# Designing a nanobody against a Rhodocyclales nucleoside phosphorylase

This site on the Rhodocyclales pyrimidine/purine nucleoside phosphorylase mixes charged, polar and aromatic groups across strands and loops. A binder must cover the greasy surfaces while replacing the hydrogen bonds that polar groups otherwise make with water. All structures and outcomes here are computed, not measured.

Target sequence: MTEKTLIEGVSVAKEANVYFGGKCVSHNLTLADGTRKSVGVVLPATLTFTTASPEVMEIVAGACSVRMGGDAEWRSFEAGQTFKVAGSSSFDIQVVGSPMHYVCHFG

Starting nanobody: QVQLQESGGGLVQAGGSLRLSCAVSGIDFSILNMYWYRQAPGKQRELVAIILKGGDTKYADSAKGRFTISRDNTKNTVYLQMDNLKPEDTAVYYCNADRGRDFYWGQGTQVTVSS

The two are predicted to dock like this:
Amino acid sequence: MTEKTLIEGVSVAKEANVYFGGKCVSHNLTLADGTRKSVGVVLPATLTFTTASPEVMEIVAGACSVRMGGDAEWRSFEAGQTFKVAGSSSFDIQVVGSPMHYVCHFG
Amino acid sequence: QVQLQESGGGLVQAGGSLRLSCAVSGIDFSILNMYWYRQAPGKQRELVAIILKGGDTKYADSAKGRFTISRDNTKNTVYLQMDNLKPEDTAVYYCNADRGRDFYWGQGTQVTVSS
Repeated sequence: MTEKTLIEGVSVAKEANVYFGGKCVSHNLTLADGTRKSVGVVLPATLTFTTASPEVMEIVAGACSVRMGGDAEWRSFEAGQTFKVAGSSSFDIQVVGSPMHYVCHFG
Repeated sequence: QVQLQESGGGLVQAGGSLRLSCAVSGIDFSILNMYWYRQAPGKQRELVAIILKGGDTKYADSAKGRFTISRDNTKNTVYLQMDNLKPEDTAVYYCNADRGRDFYWGQGTQVTVSS
């Protein structure tokens, strides 16, 4: 029943979030019920993100590898999969070849 | 490091007014978008009002005409003026801020509106 490629009825922040010199770009969304998300793209790169609050990263297209802060092991994710990151934490993300597209669920 | 501290809640009779405050420390307040949410027992948390770093505001339908959000960048504080309060406004009110992907929540302040 979920609309897999569309998020409908949202307010979109016109100013993008630009990270790592443009290797990651996103826009914040506010849904009608006040839920907030972002949609973004990670270009081929290896980047380290820090978190203030918990996040769920949903991979929409492309693929990535992720290593949580403190871990030695990378885990692979592709379209349709998610990974969770605790608040006040970090993760490394690696995208190779093609851009990876995501939805970030805050909260 | 980053702290949001709500205050100004309490018990008030229907038709009355309250002004909530949220003081922010540990981060440059001027770059934050600020939000008020509320959550009544047994219900999902709902958006009440938004004030963006540029000053633009938005209100949920339940708040329009009765509540006013404002900010004072010199005091690093966002406010919610609540007028003509109704029993259905009873909830814990939460202050929230974002800087893009970084979200920060306060602990909440209880507002109870008696009939």

Numbering runs sequentially along each chain, without an antibody scheme. Each variant changes the binder and is compared with the incumbent, the best design so far.

## Y104L

Q: Binder Y104, in CDR3, rests against target A52. Could you tell me whether Y104L improves predicted affinity?

A: No, predicted affinity drops. No reliable pose emerges, so contacts cannot explain the loss.

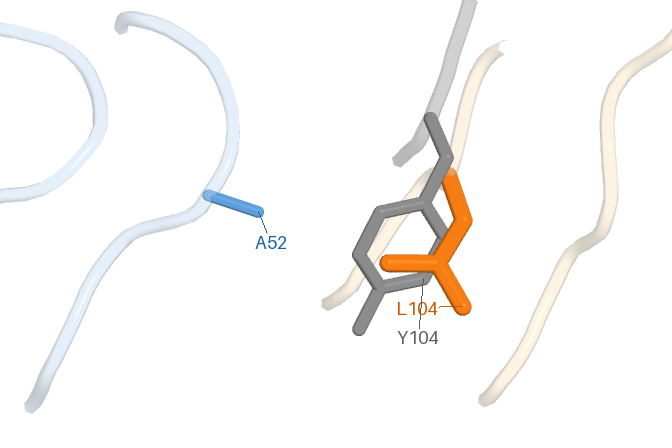
Y104L beside target A52, with the old side chain gray, the new one orange and target residues blue. Throughout, dashed lines are the polar contacts of just the one model drawn; a bond that most other predictions lack is treated as absent in the text.

## F103M

Q: Binder F103, in CDR3, lies against target R36 and F106. If we make F103M, do we lose predicted affinity?

A: No, predicted affinity is about the same, and the incumbent stays. Methionine keeps both contacts, suggesting that a ring is unnecessary. New hydrogen bonds, from its backbone to target S53 and from binder Y35 to target R36, bring no clear gain.

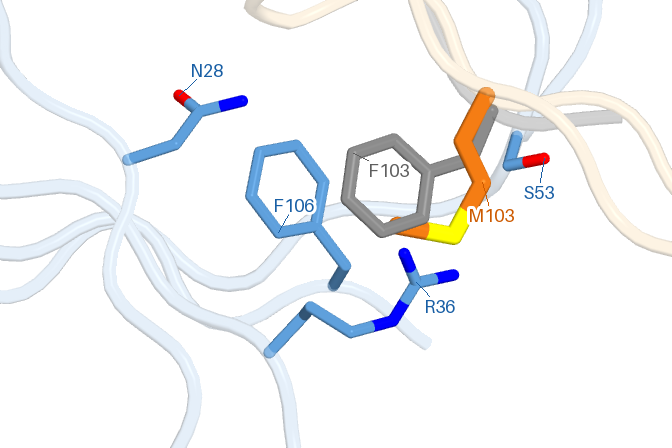
F103M with target N28, R36, S53 and F106.

## N96S and F103L

Q: In CDR3, N96 hydrogen-bonds to target R36, while F103 contacts target R36 and F106. Are N96S and F103L tolerated without loss of predicted affinity?

A: Yes, and predicted affinity even improves, so both carry forward. The new residues preserve those contacts, and binder D102 now meets target A52. Smaller side chains may let the loop settle, but neither change can be credited alone.

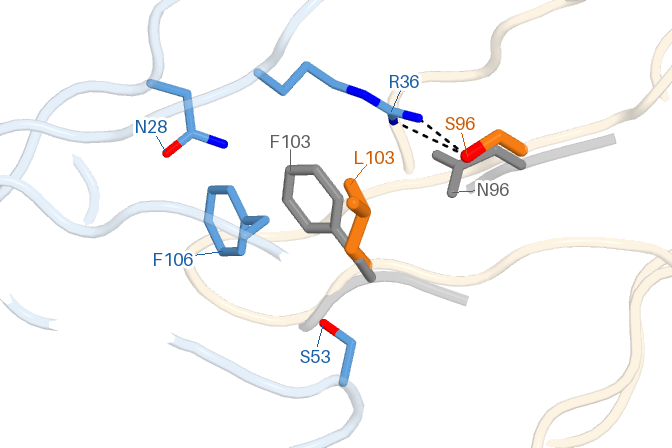
N96S and F103L with target N28, R36, S53 and F106.

## Y35I

Q: Binder Y35, in CDR1, leans on target R36. How does Y35I affect the computed favourability of binding?

A: Computed favourability goes down sharply, with no dependable pose. Branched isoleucine probably cannot cover arginine as a flat ring does.

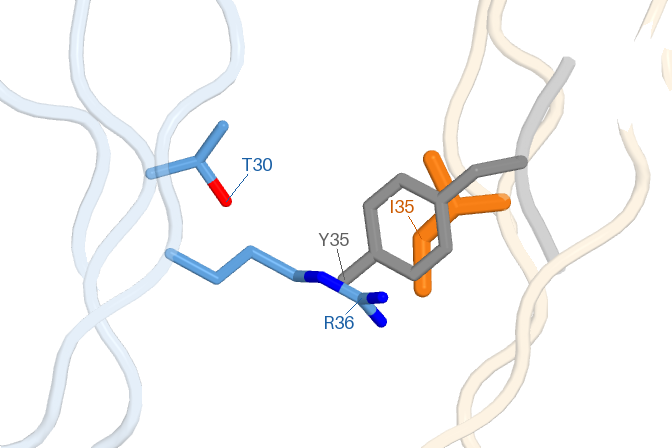
Y35I with target T30 and R36.

## Y35V and G100D

Q: Binder Y35 contacts target R36, and the backbone of CDR3's G100 hydrogen-bonds to target N28. Would you expect Y35V with G100D to destabilise the complex?

A: Yes, the complex is likely destabilised. In an altered pose, V35 only grazes target T50. D100 forms a salt bridge with target R36, contacts F106 and hydrogen-bonds to S53. These gains apparently cannot make up for the original arrangement.

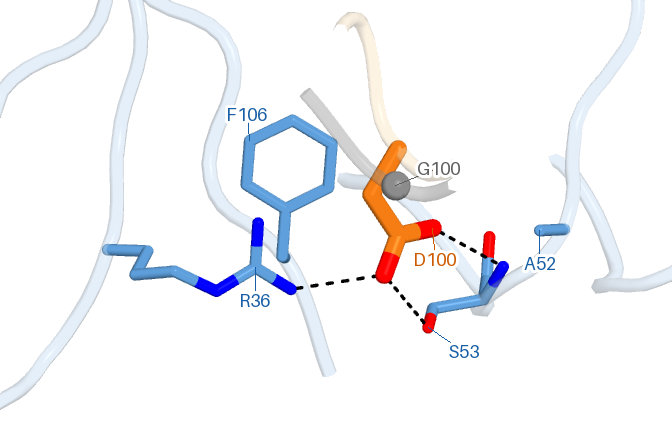
G100D with target R36, A52, S53 and F106, the old binder laid onto the new pose.

## A97W

Q: Binder A97, in CDR3, just brushes target R36. Does A97W improve predicted affinity?

A: No, predicted affinity drops steeply. No convincing pose remains, perhaps because tryptophan's bulk distorts the base of the loop.

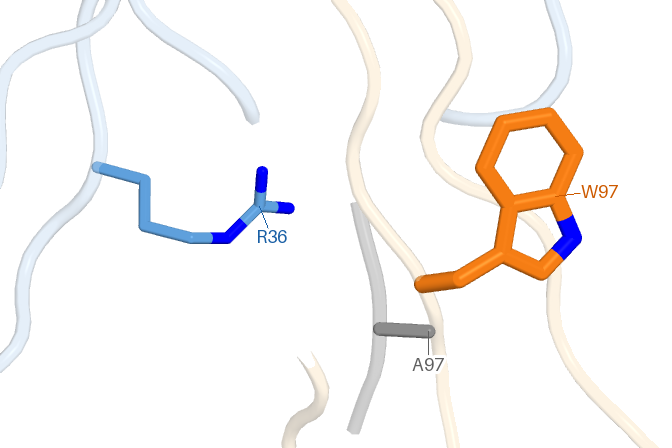
A97W with target R36.

## I50G and G100S

Q: Binder I50, in CDR2, grazes target T30, and G100's backbone bonds to target N28. If we make I50G and G100S, do we lose modelled affinity?

A: Yes, modelled affinity falls. S100 keeps the backbone bond, while G50 has no lasting target contact. The cost could lie in losing isoleucine's bulk or glycine's flexibility at position 100.

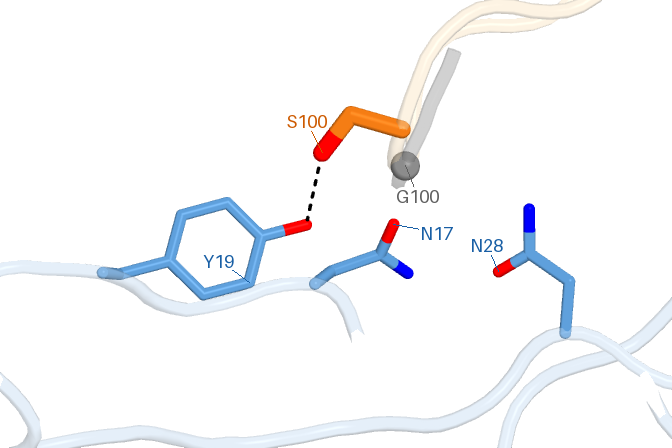
G100S with target N17, Y19 and N28.

## D98S

Q: Binder D98, in CDR3, forms a salt bridge with target R36. Is D98S tolerated without loss of predicted affinity?

A: No, much predicted affinity is lost, and the pose becomes uncertain. The likely reason is that neutral serine cannot balance arginine's charge.

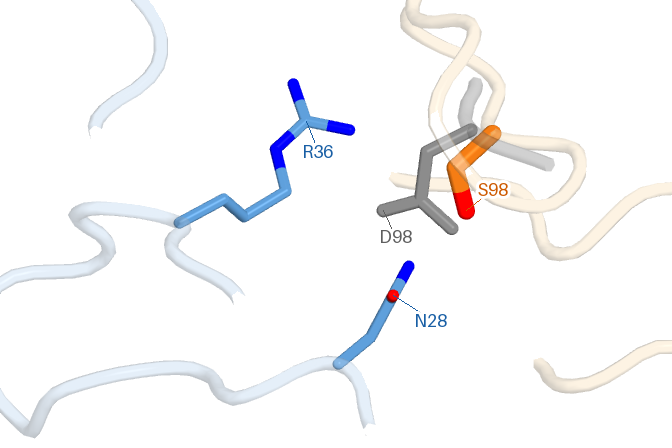
D98S with target N28 and R36.

## Y35E

Q: Binder Y35 lies against target R36. How does Y35E affect the computed favourability of binding?

A: Computed favourability falls greatly, leaving no trustworthy pose. Although glutamate could pair with arginine, this position seems to need tyrosine's broad ring.

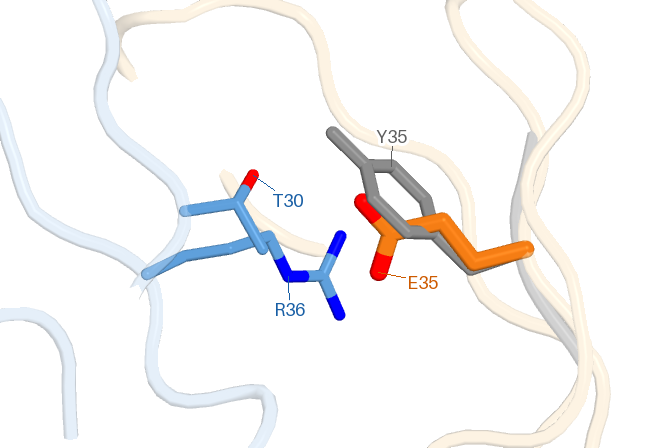
Y35E with target T30 and R36, the variant laid onto the earlier design's pose.

## R101I and L103V

Q: CDR3's R101 contacts target Y19, F49, F91 and F106, bonds through its backbone to Y19, and pairs with E55. Binder L103 touches target R36 and F106. Would you expect R101I with L103V to destabilise the complex?

A: Yes, it is likely much less stable. I101 retains only target F49, while V103 keeps target F106 and gains a backbone bond to S53. Among other shifts, binder K53 loses its salt bridge to target E15. Losing arginine's network plausibly matters, though the changes are not separated.

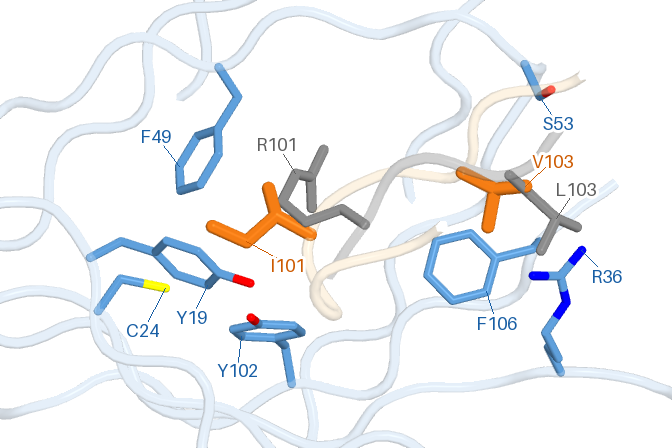
R101I and L103V with target Y19, C24, R36, F49, S53, Y102 and F106.

## D98E

Q: Binder D98 pairs with the charge of target R36. Could you tell me whether D98E improves predicted affinity?

A: Yes, predicted affinity improves, and E98 joins the incumbent. It keeps the salt bridge and adds a hydrogen bond to target N28, while binder L103 gains a backbone bond to target S53. Glutamate's extra methylene probably lets it reach both partners.

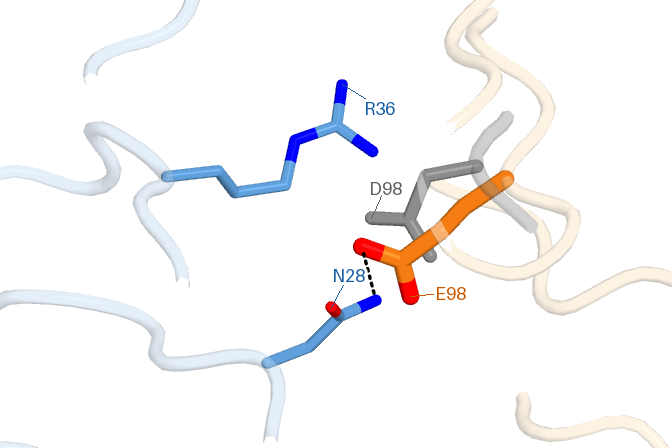
D98E with target N28 and R36.

## E98N and L103F

Q: Binder E98 links target N28 and R36, and binder L103 contacts target R36 and F106. If we make E98N and L103F, do we lose predicted affinity?

A: Yes, predicted affinity falls sharply. N98 loses the salt bridge and scarcely reaches target N28, while F103 keeps both packing partners. Given D98S, the missing charge is the likelier cause.

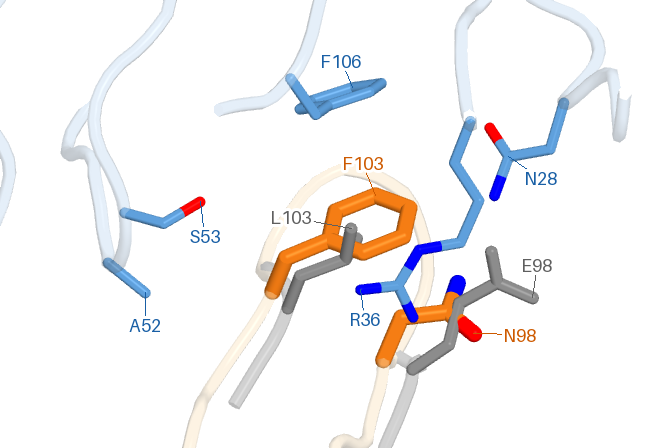
E98N and L103F with target N28, R36, A52, S53 and F106.

## D102W

Q: Binder D102, in CDR3, touches target A52. Is D102W tolerated without loss of predicted affinity?

A: Yes, and predicted affinity even improves, making this the incumbent. W102 spreads across target Y19, T51 and A52 and hydrogen-bonds to T50, including its backbone. The indole seems to suit this patch by combining a wide surface with a hydrogen-bond donor.

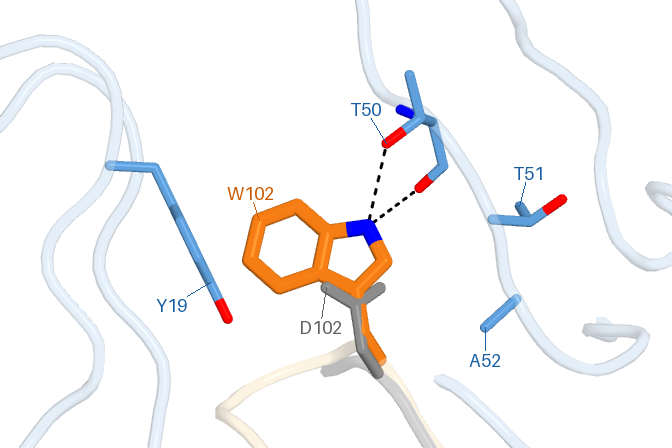
D102W with target Y19, T50, T51 and A52.

## R101F

Q: Binder R101 sits among target Y19, F49 and F106, bonds to T50's backbone and pairs with E55. How does R101F affect the computed favourability of binding?

A: Computed favourability goes down steeply. F101 contacts the target's Y19, F49, E55, M57, Y102 and C104, but loses the salt bridge and the T50 bond. Binder G100 also loses its bond to target N28. Extra packing apparently cannot replace these polar interactions.

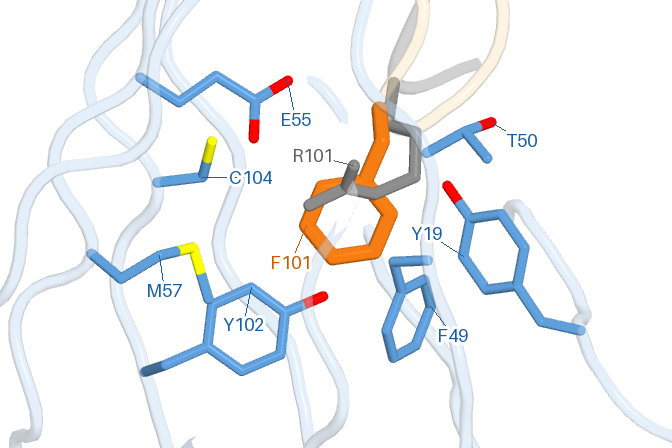
R101F with target Y19, F49, T50, E55, M57, Y102 and C104.

## W102F

Q: Binder W102 covers target Y19, T51 and A52 and bonds to T50. Would you expect W102F to destabilise the complex?

A: Yes, the complex is likely destabilised. F102 touches only target A52, probably because its ring is smaller and lacks the indole NH.

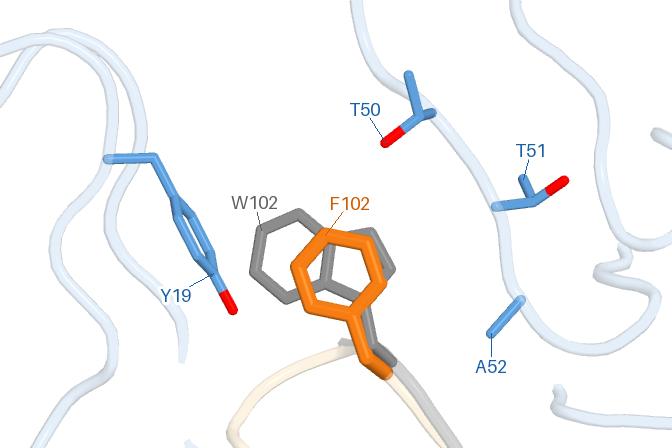
W102F with target Y19, T50, T51 and A52.

## S96N and W102F

Q: Binder S96 hydrogen-bonds to target R36, and W102 engages target Y19 and T50 through A52. Does S96N with W102F improve predicted affinity?

A: No, predicted affinity drops. N96 still bonds to target R36, but F102 keeps only target T51 and A52. W102F alone also loses ground, so it may account for the result.

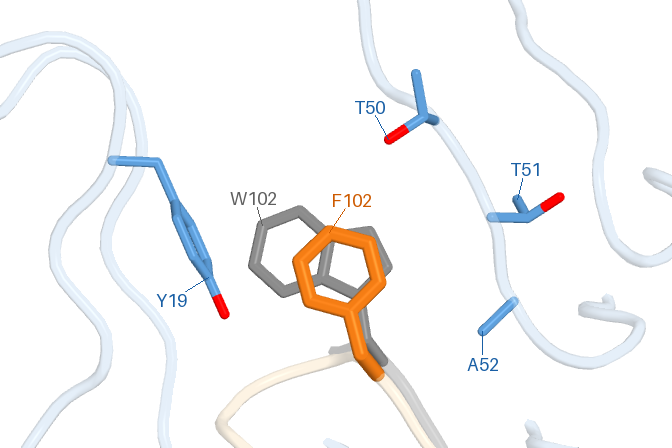
W102F in this variant, with target Y19, T50, T51 and A52.

## Y35L and G100I

Q: Binder Y35 rests on target R36, and G100's backbone bonds to target N28. If we make Y35L and G100I, do we lose modelled affinity?

A: Yes, modelled affinity falls heavily, and no reliable pose emerges. This fits the other Y35 replacements, although isoleucine may also crowd the loop.

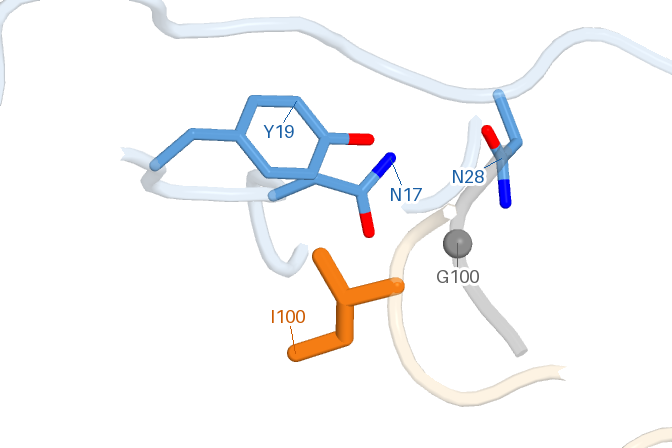
G100I with target N17, Y19 and N28.

## I50V and Y104D

Q: Binder I50 brushes target T30, and Y104 contacts target A52. Are I50V and Y104D tolerated without loss of predicted affinity?

A: No, the predicted loss is large. V50 makes no steady contact, while D104 still touches target A52. Binder R101 and W102 lose their bonds to target T50's backbone, and W102 leaves target Y19. Y104 may support its neighbours, though I50V could contribute.

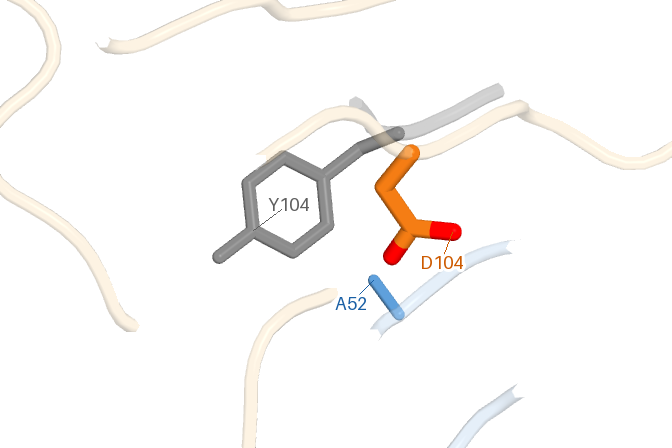
Y104D with target A52.

## S96W and W102N

Q: Binder S96 bonds to target R36, and W102 engages target Y19 and T50 through A52. How do S96W and W102N affect the computed favourability of binding?

A: Computed favourability drops greatly. N102 retains only target A52, and W96 presses against target R36 without a hydrogen bond. Binder Y37 loses target R36, and binder K58 loses target S11. Crowding at position 96 and the missing indole at 102 may both matter.

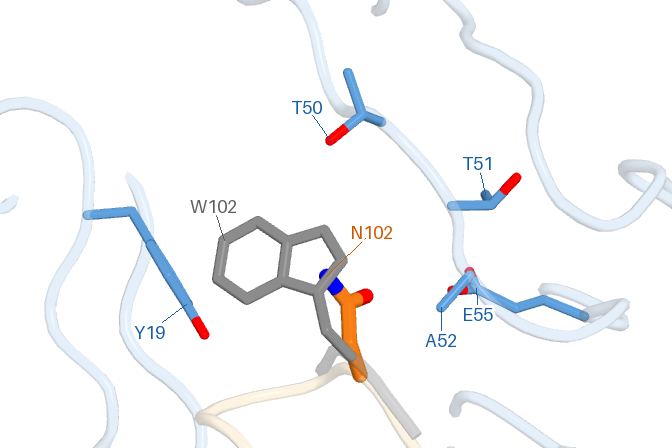
W102N with target Y19, T50, T51, A52 and E55.

## The resulting design

The best design combines N96S, D98E, D102W and F103L, and is predicted to bind far better than the start, with a confidently modelled interface.

Final sequence: QVQLQESGGGLVQAGGSLRLSCAVSGIDFSILNMYWYRQAPGKQRELVAIILKGGDTKYADSAKGRFTISRDNTKNTVYLQMDNLKPEDTAVYYCSAERGRWLYWGQGTQVTVSS

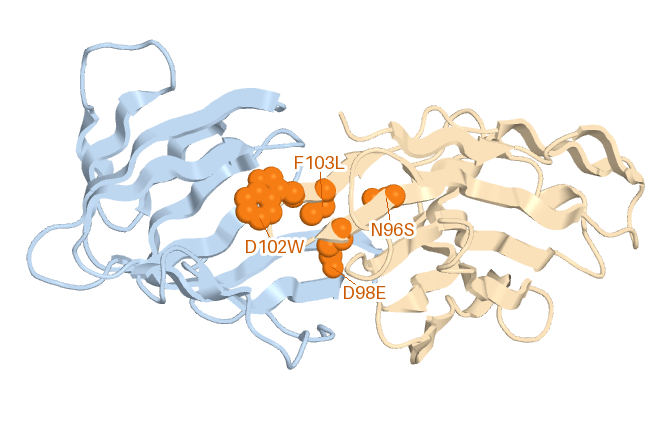
The final complex, with the target pale blue, the binder pale orange and the changed side chains as orange spheres.

## What this target wants

The predictions favour surrounding target R36 with binder tyrosine at 35 and an acid at 98, preferably glutamate, which also reaches target N28. Serine at 96 and leucine at 103 are favoured as a pair. Binder Y37, L47, K53 and K58 contribute further contacts but are not varied.

Around target Y19, the predictions favour arginine at binder 101, pairing with target E55, and tryptophan at 102, bonding to target T50. Both combine packing with polar contacts. They also favour keeping binder Y104 and, less certainly, I50 and G100.

Changes to avoid, by these predictions, are removing the ring at 35, neutralising 98 or 101, shrinking 102, and adding bulk at 97 or possibly 96.